Designing a minibinder against the Comamonadaceae ferrous iron transporter FeoA-like domain-containing protein

Target sequence: MLTNLNQATVRQWHRIAAHSAHHPRLLELGFLPLENVRVLQRSWFKTGALVVQVGDAVFGLRPDEAVQIEVHPHHEALAEPIAA

Starting design: MSEEERELEELIEEETMLALAYLKVAEKLGLDYDDVIEMFIEGKGDRLRYKIYVEELGRTEEEFRRAVRRARRKLRERR

A model of the two together, with the target as the first chain:
């Protein structure tokens, strides 16, 4: 199911959608199509900032950045049974 | 620009650095990040956290405590 990084389940690996239309600056940081990504933790401040791992790098993202990044759950090899 | 925005950026950066430290702990131990976080939340792994924080990142445990204290104060100021 397609979602965005700001609403992704914490600590669960996701994959950036091939057609995600996020800002080029995020591409420069390494948020590339089909790249593995997960939210490591959410800030408990009202800003909603997220600490995100993409590949081997870690970045803090603001909510208005994270919502731009469309993702799918990445546990597809183990998630194929989710239809069961 | 604003003092509030600067403090927020500092808190985000501090959280990011802590997360990186725990990711390095996970790598060194062959554990998943979730396992390391659970150790930390349960109060376990302080020696390992200290080792990574001091030896790898050149920081102190007191810097972590200061960041937590700062975050709590900011929450009170937000109401």
């Amino acid at each position: 199911m397609l979602t965005n990084l700001n609403q992704a389940t914490v600590r669960q690996w996701h994959r950036i959608a091939a057609h995600s239309a996020h800002h080029p600056r995020l591409l420069e940081l390494g948020f590339l199509p089909l790249e593995n990504v997960r939210v490591l933790q959410r800030s408990w401040f009202k800003t909603g900032a997220l600490v995100v791992q993409v590949g081997d790098a870690v970045f803090g993202l603001r909510p208005d950045e994270a919502v731009q990044i469309e993702v799918h759950p990445h546990h597809e090899a183990l998630a194929e049974p989710i239809a069961a | 620009m604003s003092e509030e925005e600067r403090e927020l950026e500092e808190l985000i950066e501090e959280e990011t650095m802590l997360a990186l430290a725990y990711l390095k702990v996970a790598e060194k131990l062959g554990l998943d990040y979730d396992d390391v976080i659970e150790m930390f939340i349960e109060g376990k792994g302080d020696r390992l956290r200290y080792k990574i924080y001091v030896e790898e990142l050149g920081r102190t445990e007191e810097e972590f405590r200061r960041a937590v204290r700062r975050a709590r104060r900011k929450l009170r100021e937000r109401r």

All structures here are predicted, and the binding outcomes are computed from them rather than measured.

Round 1. K74L is predicted to stabilize the complex and becomes the incumbent. The starting design cannot be placed reliably on the target, whereas Leu74, in the binder's fourth helix, lies against the target's loop residues Trp44 and Phe45. An uncharged, greasy side chain probably suits these aromatic rings better than lysine does.

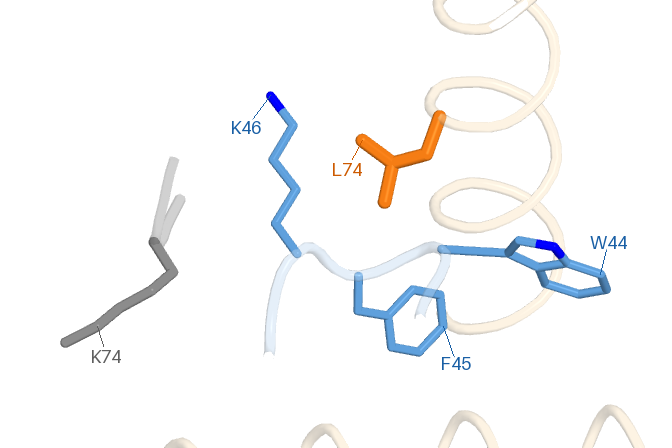
K74L near target Trp44, Phe45 and Lys46, with the old binder overlaid on the new pose, the old side chain gray, the new one orange and target residues blue. Dashes in these pictures mark polar contacts in a single prediction; the text follows the consensus of the predictions, so the two can differ.

Round 2. With I12F/T16V, predicted affinity increases, and both mutations are kept. In the first helix, Phe12 retains isoleucine's contacts with target Ala49 and Gly60 and trades Thr47 for Ser43 and Leu50. Val16 adds target Val51 to threonine's Val58 and Phe59, plausibly because a methyl fits this nonpolar strand surface better than a hydroxyl. A few neighboring contacts are lost, and the two contributions cannot be separated.

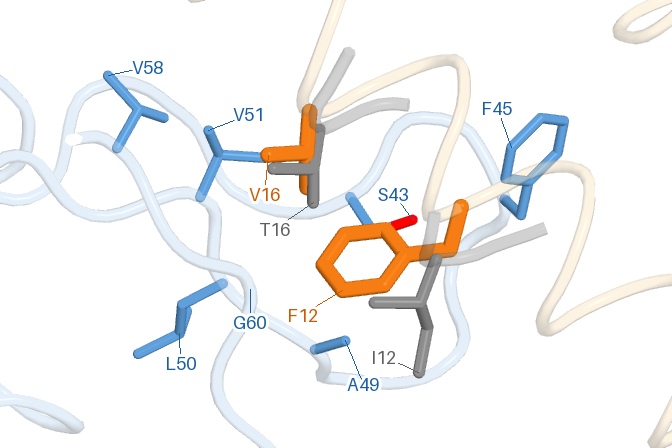
I12F/T16V among target Ser43, Ala49, Leu50, Val51, Val58 and Gly60.

Round 3. R49F/L75K is predicted to be strongly beneficial and joins the incumbent. Binder position 49, in the third helix, has no consistent target contact before or after, and position 75, in the fourth, gives up a faint one with target Phe45. Binder Arg70 meanwhile replaces Ala71 against that ring. These contacts do not account for so large a gain, so the effect may be indirect.

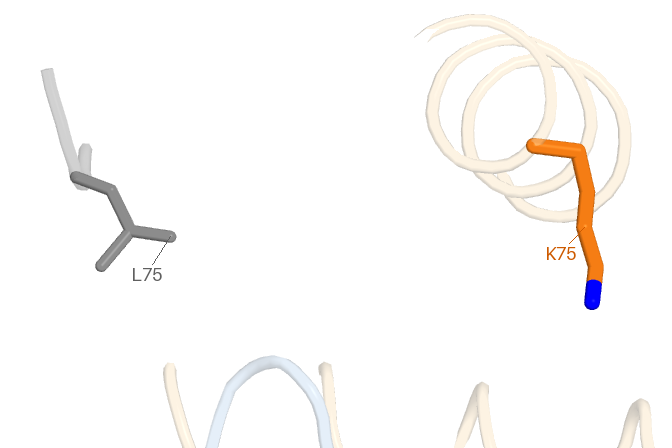
L75K, with the old binder overlaid on the new pose and no target residue near enough to draw.

Round 4. L11F is predicted to destabilize the complex severely, so leucine stays. Binder Leu11, in the first helix, rests on target Phe45, but the phenylalanine meets Ser43 and Ala49 instead and the pose shifts. Binder Leu8 also leaves Phe45, and Glu9 loses its salt bridge to target Lys46. The ring seems too bulky for this spot.

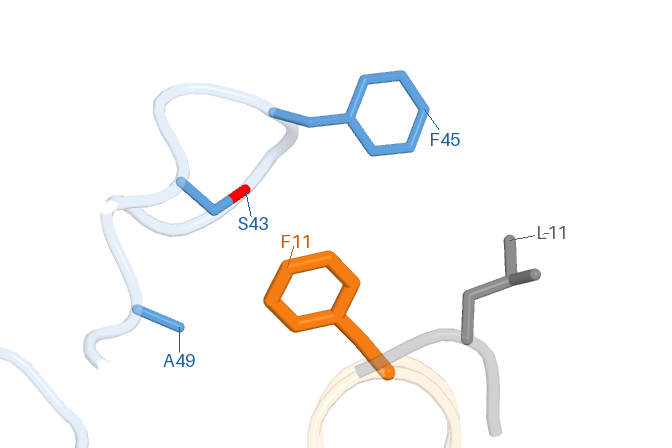
L11F beside target Ser43, Phe45 and Ala49.

Round 5. Predicted affinity decreases sharply with F12I/L23R, and the pair is dropped. The incumbent's Phe12 spans target Ser43, Lys46, Ala49, Leu50 and Gly60, of which isoleucine reaches only Ala49. Farther along the helix, Arg23 swaps leucine's packing on target Gln53 for a hydrogen bond to the Asp56 backbone. The binder shifts, again losing the Leu8 contact with Phe45 and the Glu9 salt bridge.

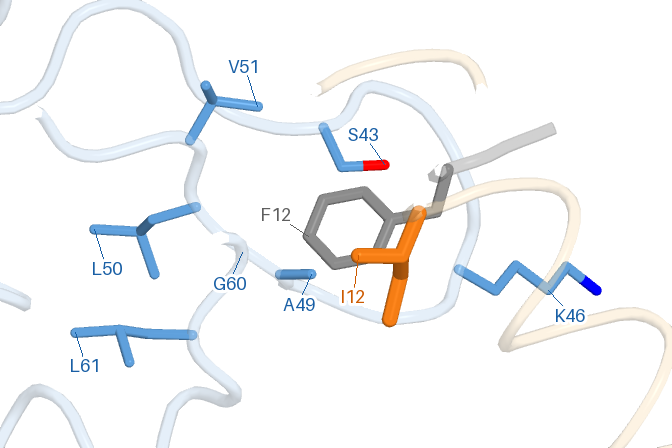
F12I with target Ser43, Lys46, Ala49, Leu50 and Gly60.

Round 6. L23F/D34F is predicted to be highly deleterious and is not kept. Phe23 extends from target Gln53 to Asp56 and Val58, while Phe34, in the second helix, lies against target Arg11 and Leu40. That packing replaces the salt bridge from Asp34 to Arg11, and binder Glu9 and Leu8 lose their usual partners too. The extra nonpolar surface apparently cannot make up for two charge pairs.

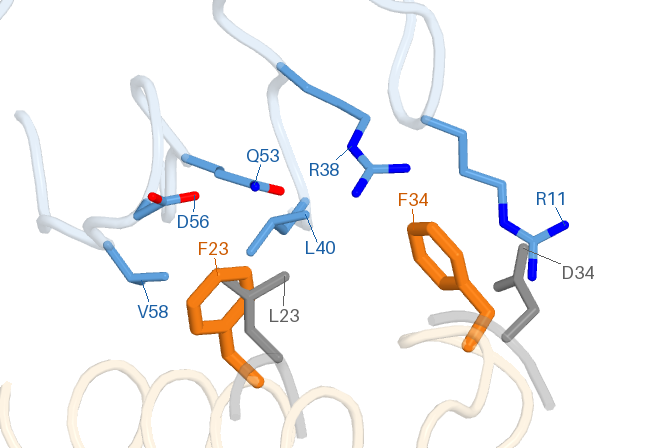
L23F/D34F near target Arg11, Leu40, Gln53, Asp56 and Val58.

Round 7. F12L/L74W brings a large decrease in predicted affinity, leaving the incumbent in place. Leu12 keeps only target Ala49 and Gly60 from the phenylalanine's footprint, and Trp74, despite its size, holds target Trp44 but lets go of Phe45. The binder's Leu8 and Glu9 contacts disappear again. Either mutation could be responsible.

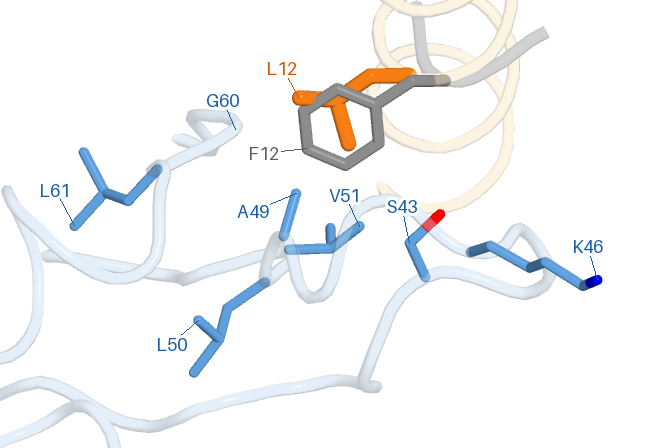
F12L with target Ser43, Lys46, Ala49, Leu50 and Gly60.

Round 8. E15S/R78K is predicted to destabilize the complex greatly and is discarded. Glu15, in the first helix, hydrogen bonds to target Ser43 and the Trp44 backbone while lying along Ser43 and Phe45. Serine merely grazes Gln41 and Val51, and the Glu9 salt bridge also breaks. Position 78 loses only a marginal contact with target Trp44, so the shortened residue 15 is the likelier cause.

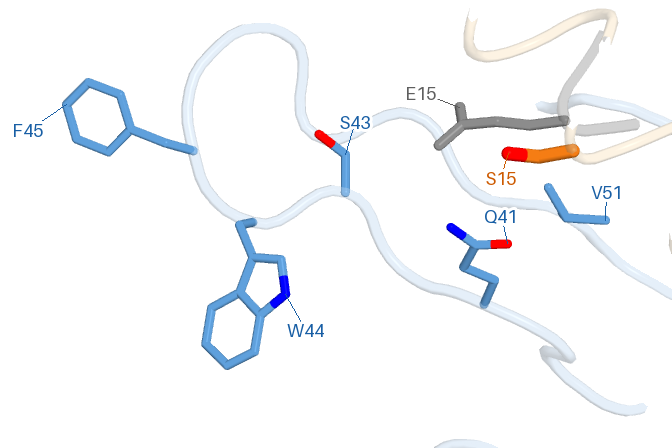
E15S near target Gln41, Ser43, Trp44, Phe45 and Val51.

Round 9. For F12W/I37W the prediction is strongly deleterious, and neither mutation is retained. Trp12 gives up target Ser43 but reaches Leu61 and Arg62 and hydrogen bonds to the Leu50 backbone. Trp37, in the second helix, leans on target Arg11, which isoleucine only brushes. The contacts look richer and do not explain the loss, though two large rings may be hard to accommodate.

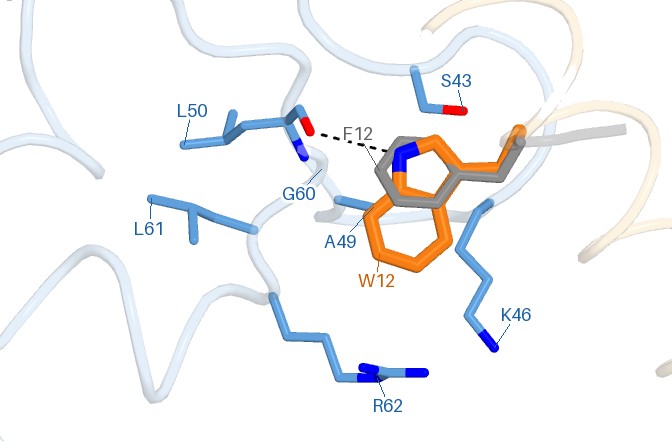
F12W against target Lys46, Ala49, Leu50, Gly60, Leu61 and Arg62.

Round 10. F12H lowers predicted affinity steeply, so phenylalanine remains. Histidine hydrogen bonds to target Ser43 and Thr47 and still touches Ala49, but leaves Lys46, Leu50 and Gly60. Binder Leu8 moves from Phe45 to Thr47, and the Glu9 salt bridge goes. This single mutation isolates position 12, and suggests that broad nonpolar coverage is worth more there than hydrogen bonds.

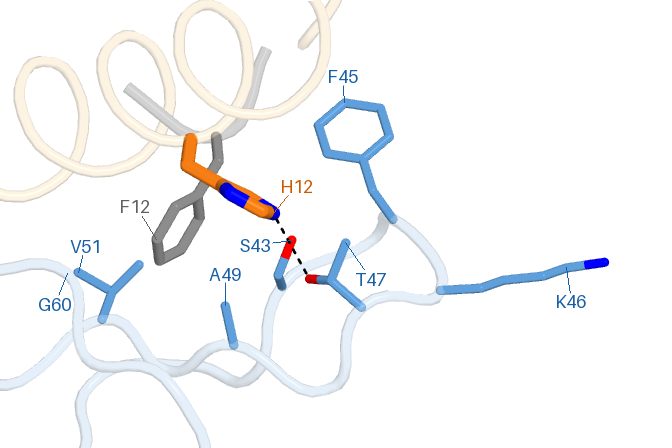
F12H near target Ser43, Lys46, Thr47, Ala49 and Gly60.

Round 11. R70L is predicted to be very deleterious and is set aside. In the fourth helix, both arginine and leucine sit against target Phe45, and binder Phe12 and Leu23 even gain contacts, so packing offers no explanation. Arginine may contribute through its positive charge near the aromatic ring, or by supporting the binder's own fold.

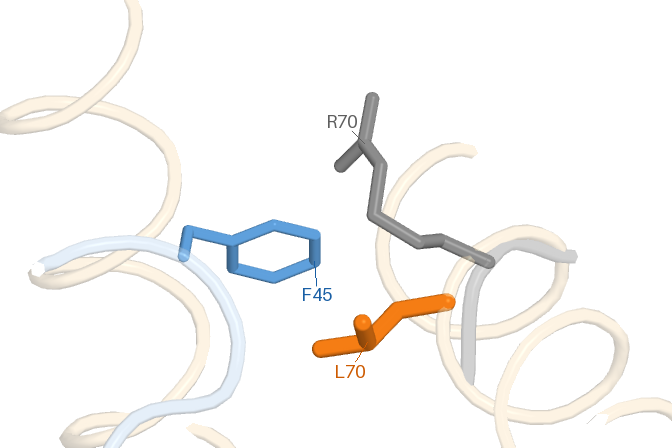
R70L beside target Phe45.

Round 12. With E9D/E15M, the complex is predicted to be far less stable, and the incumbent stands. Asp9 preserves the salt bridge to target Lys46 but not glutamate's packing against it. Met15 touches target Gln41, Ser43, Phe45 and Val51, yet makes neither of Glu15's hydrogen bonds. Binder Val16 also comes off Val58 and Phe59, and Arg70 off Phe45. Those hydrogen bonds may help seat the helix, although Asp9 could share the blame.

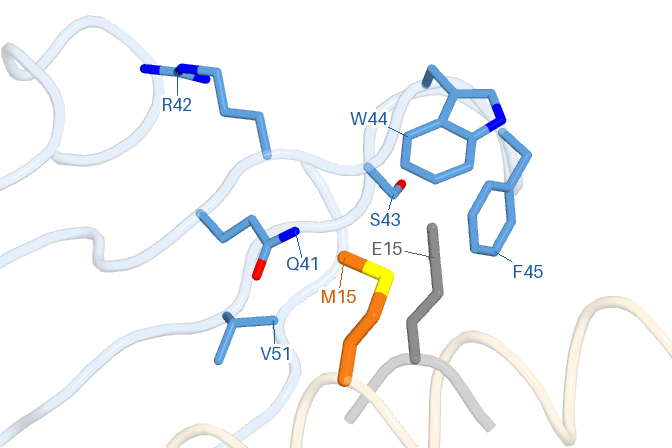
E15M among target Gln41, Ser43, Trp44, Phe45 and Val51.

Round 13. Predicted affinity falls a long way with L8M/D34K, which is rejected. Met8 meets target Phe45 just as leucine does. Lys34, however, puts a positive charge next to target Arg11 where aspartate forms a salt bridge, and binder Tyr33 loses that arginine as well. Repulsion is the most natural reading, though the mutations are not tested separately.

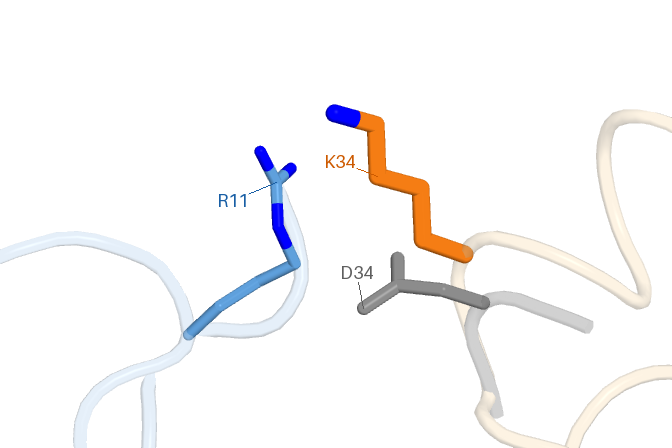
D34K next to target Arg11.

Round 14. R78L is predicted to be neutral, so the incumbent keeps arginine. Near the end of the fourth helix, leucine turns a glancing contact with target Trp44 into real packing. This position is probably too peripheral for that to matter.

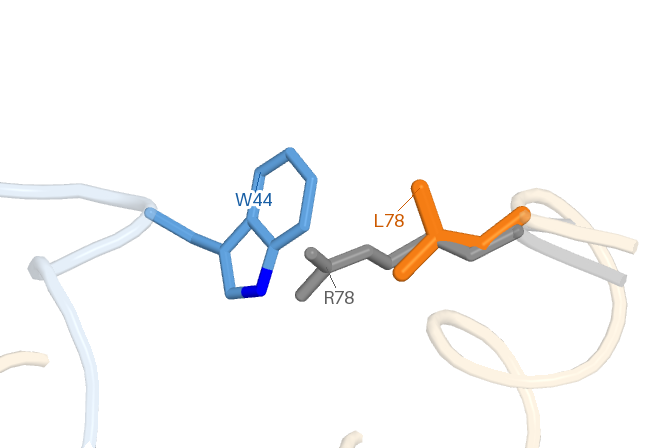
R78L beside target Trp44.

Round 15. R70M is predicted to destabilize the complex and is not adopted. Methionine still lies on target Phe45, but binder Leu74 loses contact with the ring. The penalty is milder than with leucine, perhaps because a long, flexible chain is a closer imitation of arginine, even without its charge.

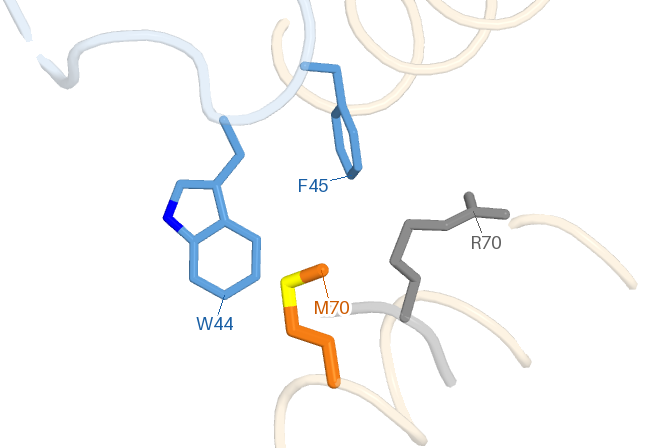
R70M near target Trp44 and Phe45.

Round 16. A19G leaves predicted affinity essentially unchanged, and alanine stays. Ala19, in the first helix, only skims target Leu40, Val51 and Val58, and glycine still skims Leu40 and Val58. Binder Val16 loses Val51 at no evident cost. The alanine methyl seems to add little.

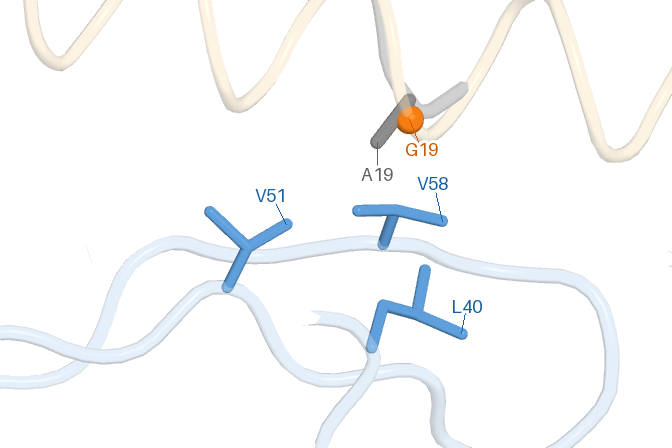
A19G facing target Leu40, Val51 and Val58.

Round 17. V16Y/I37W is predicted to be severely deleterious and goes no further. Tyr16 keeps valine's partners, target Val51, Val58 and Phe59, and adds a hydrogen bond to the Val58 backbone, while Trp37 again leans on target Arg11. Despite gains elsewhere, binder Phe12 loses Ser43 and Glu9 loses Lys46. Tyrosine may wedge the helix out of position, but I37W also appears in round 9 and is never tested alone.

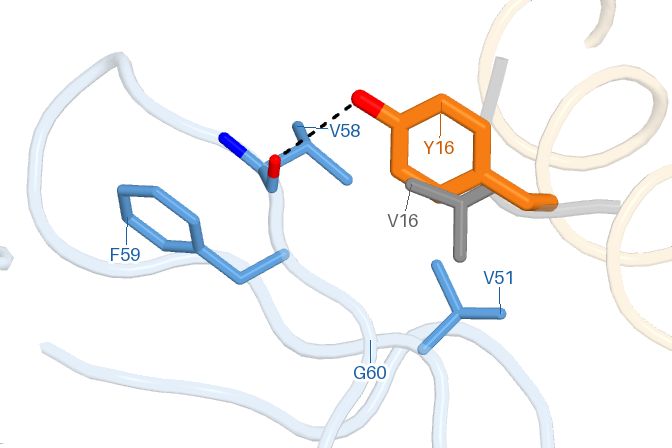
V16Y against target Val51, Val58, Phe59 and Gly60.

Round 18. Predicted affinity decreases with L11R/R70L, so the incumbent is unchanged. The binder's new Arg11 preserves leucine's contact with target Phe45, but positions 70 and 74 both lose that ring. The drop is smaller than for R70L alone, which hints that another arginine beside Phe45 partly compensates.

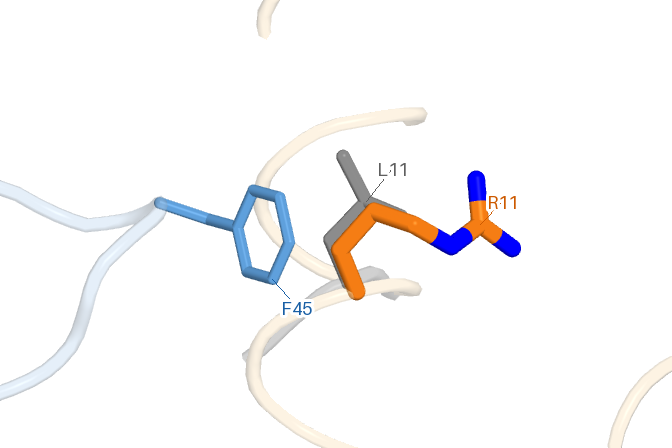
L11R beside target Phe45.

Round 19. E9Q/Y33D is predicted to destabilize the complex drastically and is abandoned. No reliable pose remains, so the new contacts cannot be read. Glutamine removes the charge that pairs with target Lys46, and aspartate removes the second-helix ring that covers target Arg11 and Leu40. Weakening two separate anchors together may be too much.

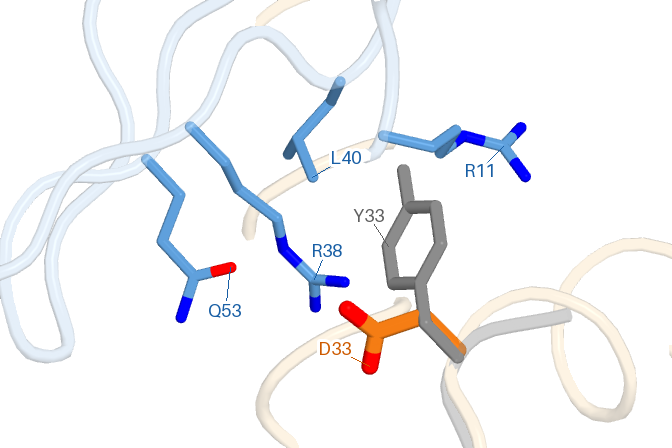
Y33D, with the variant overlaid on the earlier pose, near target Arg11, Arg38, Leu40 and Gln53.

The best design is the one from round 3, carrying I12F/T16V/R49F/K74L/L75K. It has a confidently modelled interface and is predicted to bind far better than the start.

Final design: MSEEERELEELFEEEVMLALAYLKVAEKLGLDYDDVIEMFIEGKGDRLFYKIYVEELGRTEEEFRRAVRRARRLKRERR

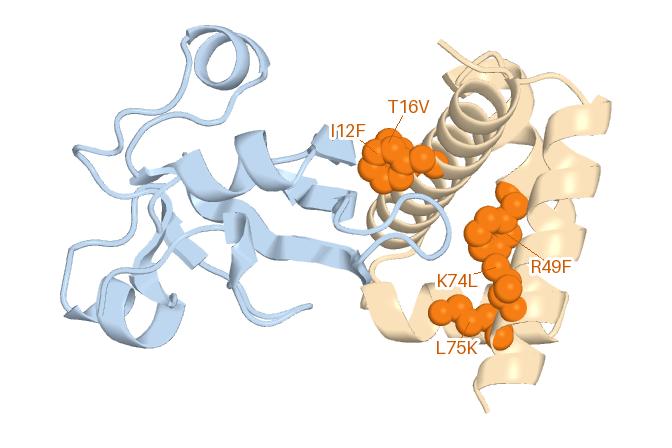
The whole final complex, with the target pale blue, the binder pale orange and side chains that differ from the start as orange spheres.

The predictions favor a binder that surrounds the target's Trp44 and Phe45 loop with leucines at 8, 11 and 74, plus arginine at 70. They prefer phenylalanine at 12, over target Ala49, Leu50 and Gly60, and compact nonpolar residues along the strands: Val16 on target Val51, Val58 and Phe59, Leu20 on Val58, and Leu23 on Gln53. Phe49 and Lys75 are favored as a pair, for unclear reasons.

The favored polar anchors are acidic, though the evidence comes from paired mutations. Binder Glu9 pairs with target Lys46, Glu15 hydrogen bonds to Ser43 and the Trp44 backbone, and Asp34 pairs with target Arg11, which Tyr33 also covers.

The predictions argue against removing those acids, putting a positive charge at 34, replacing Phe12, or exchanging Arg70 for a nonpolar residue. Designs with larger rings at 11, 16, 23, 37 or 74 also fare poorly, often despite extra contacts, although only position 11 is tested alone. Positions 19 and 78 appear to leave some freedom.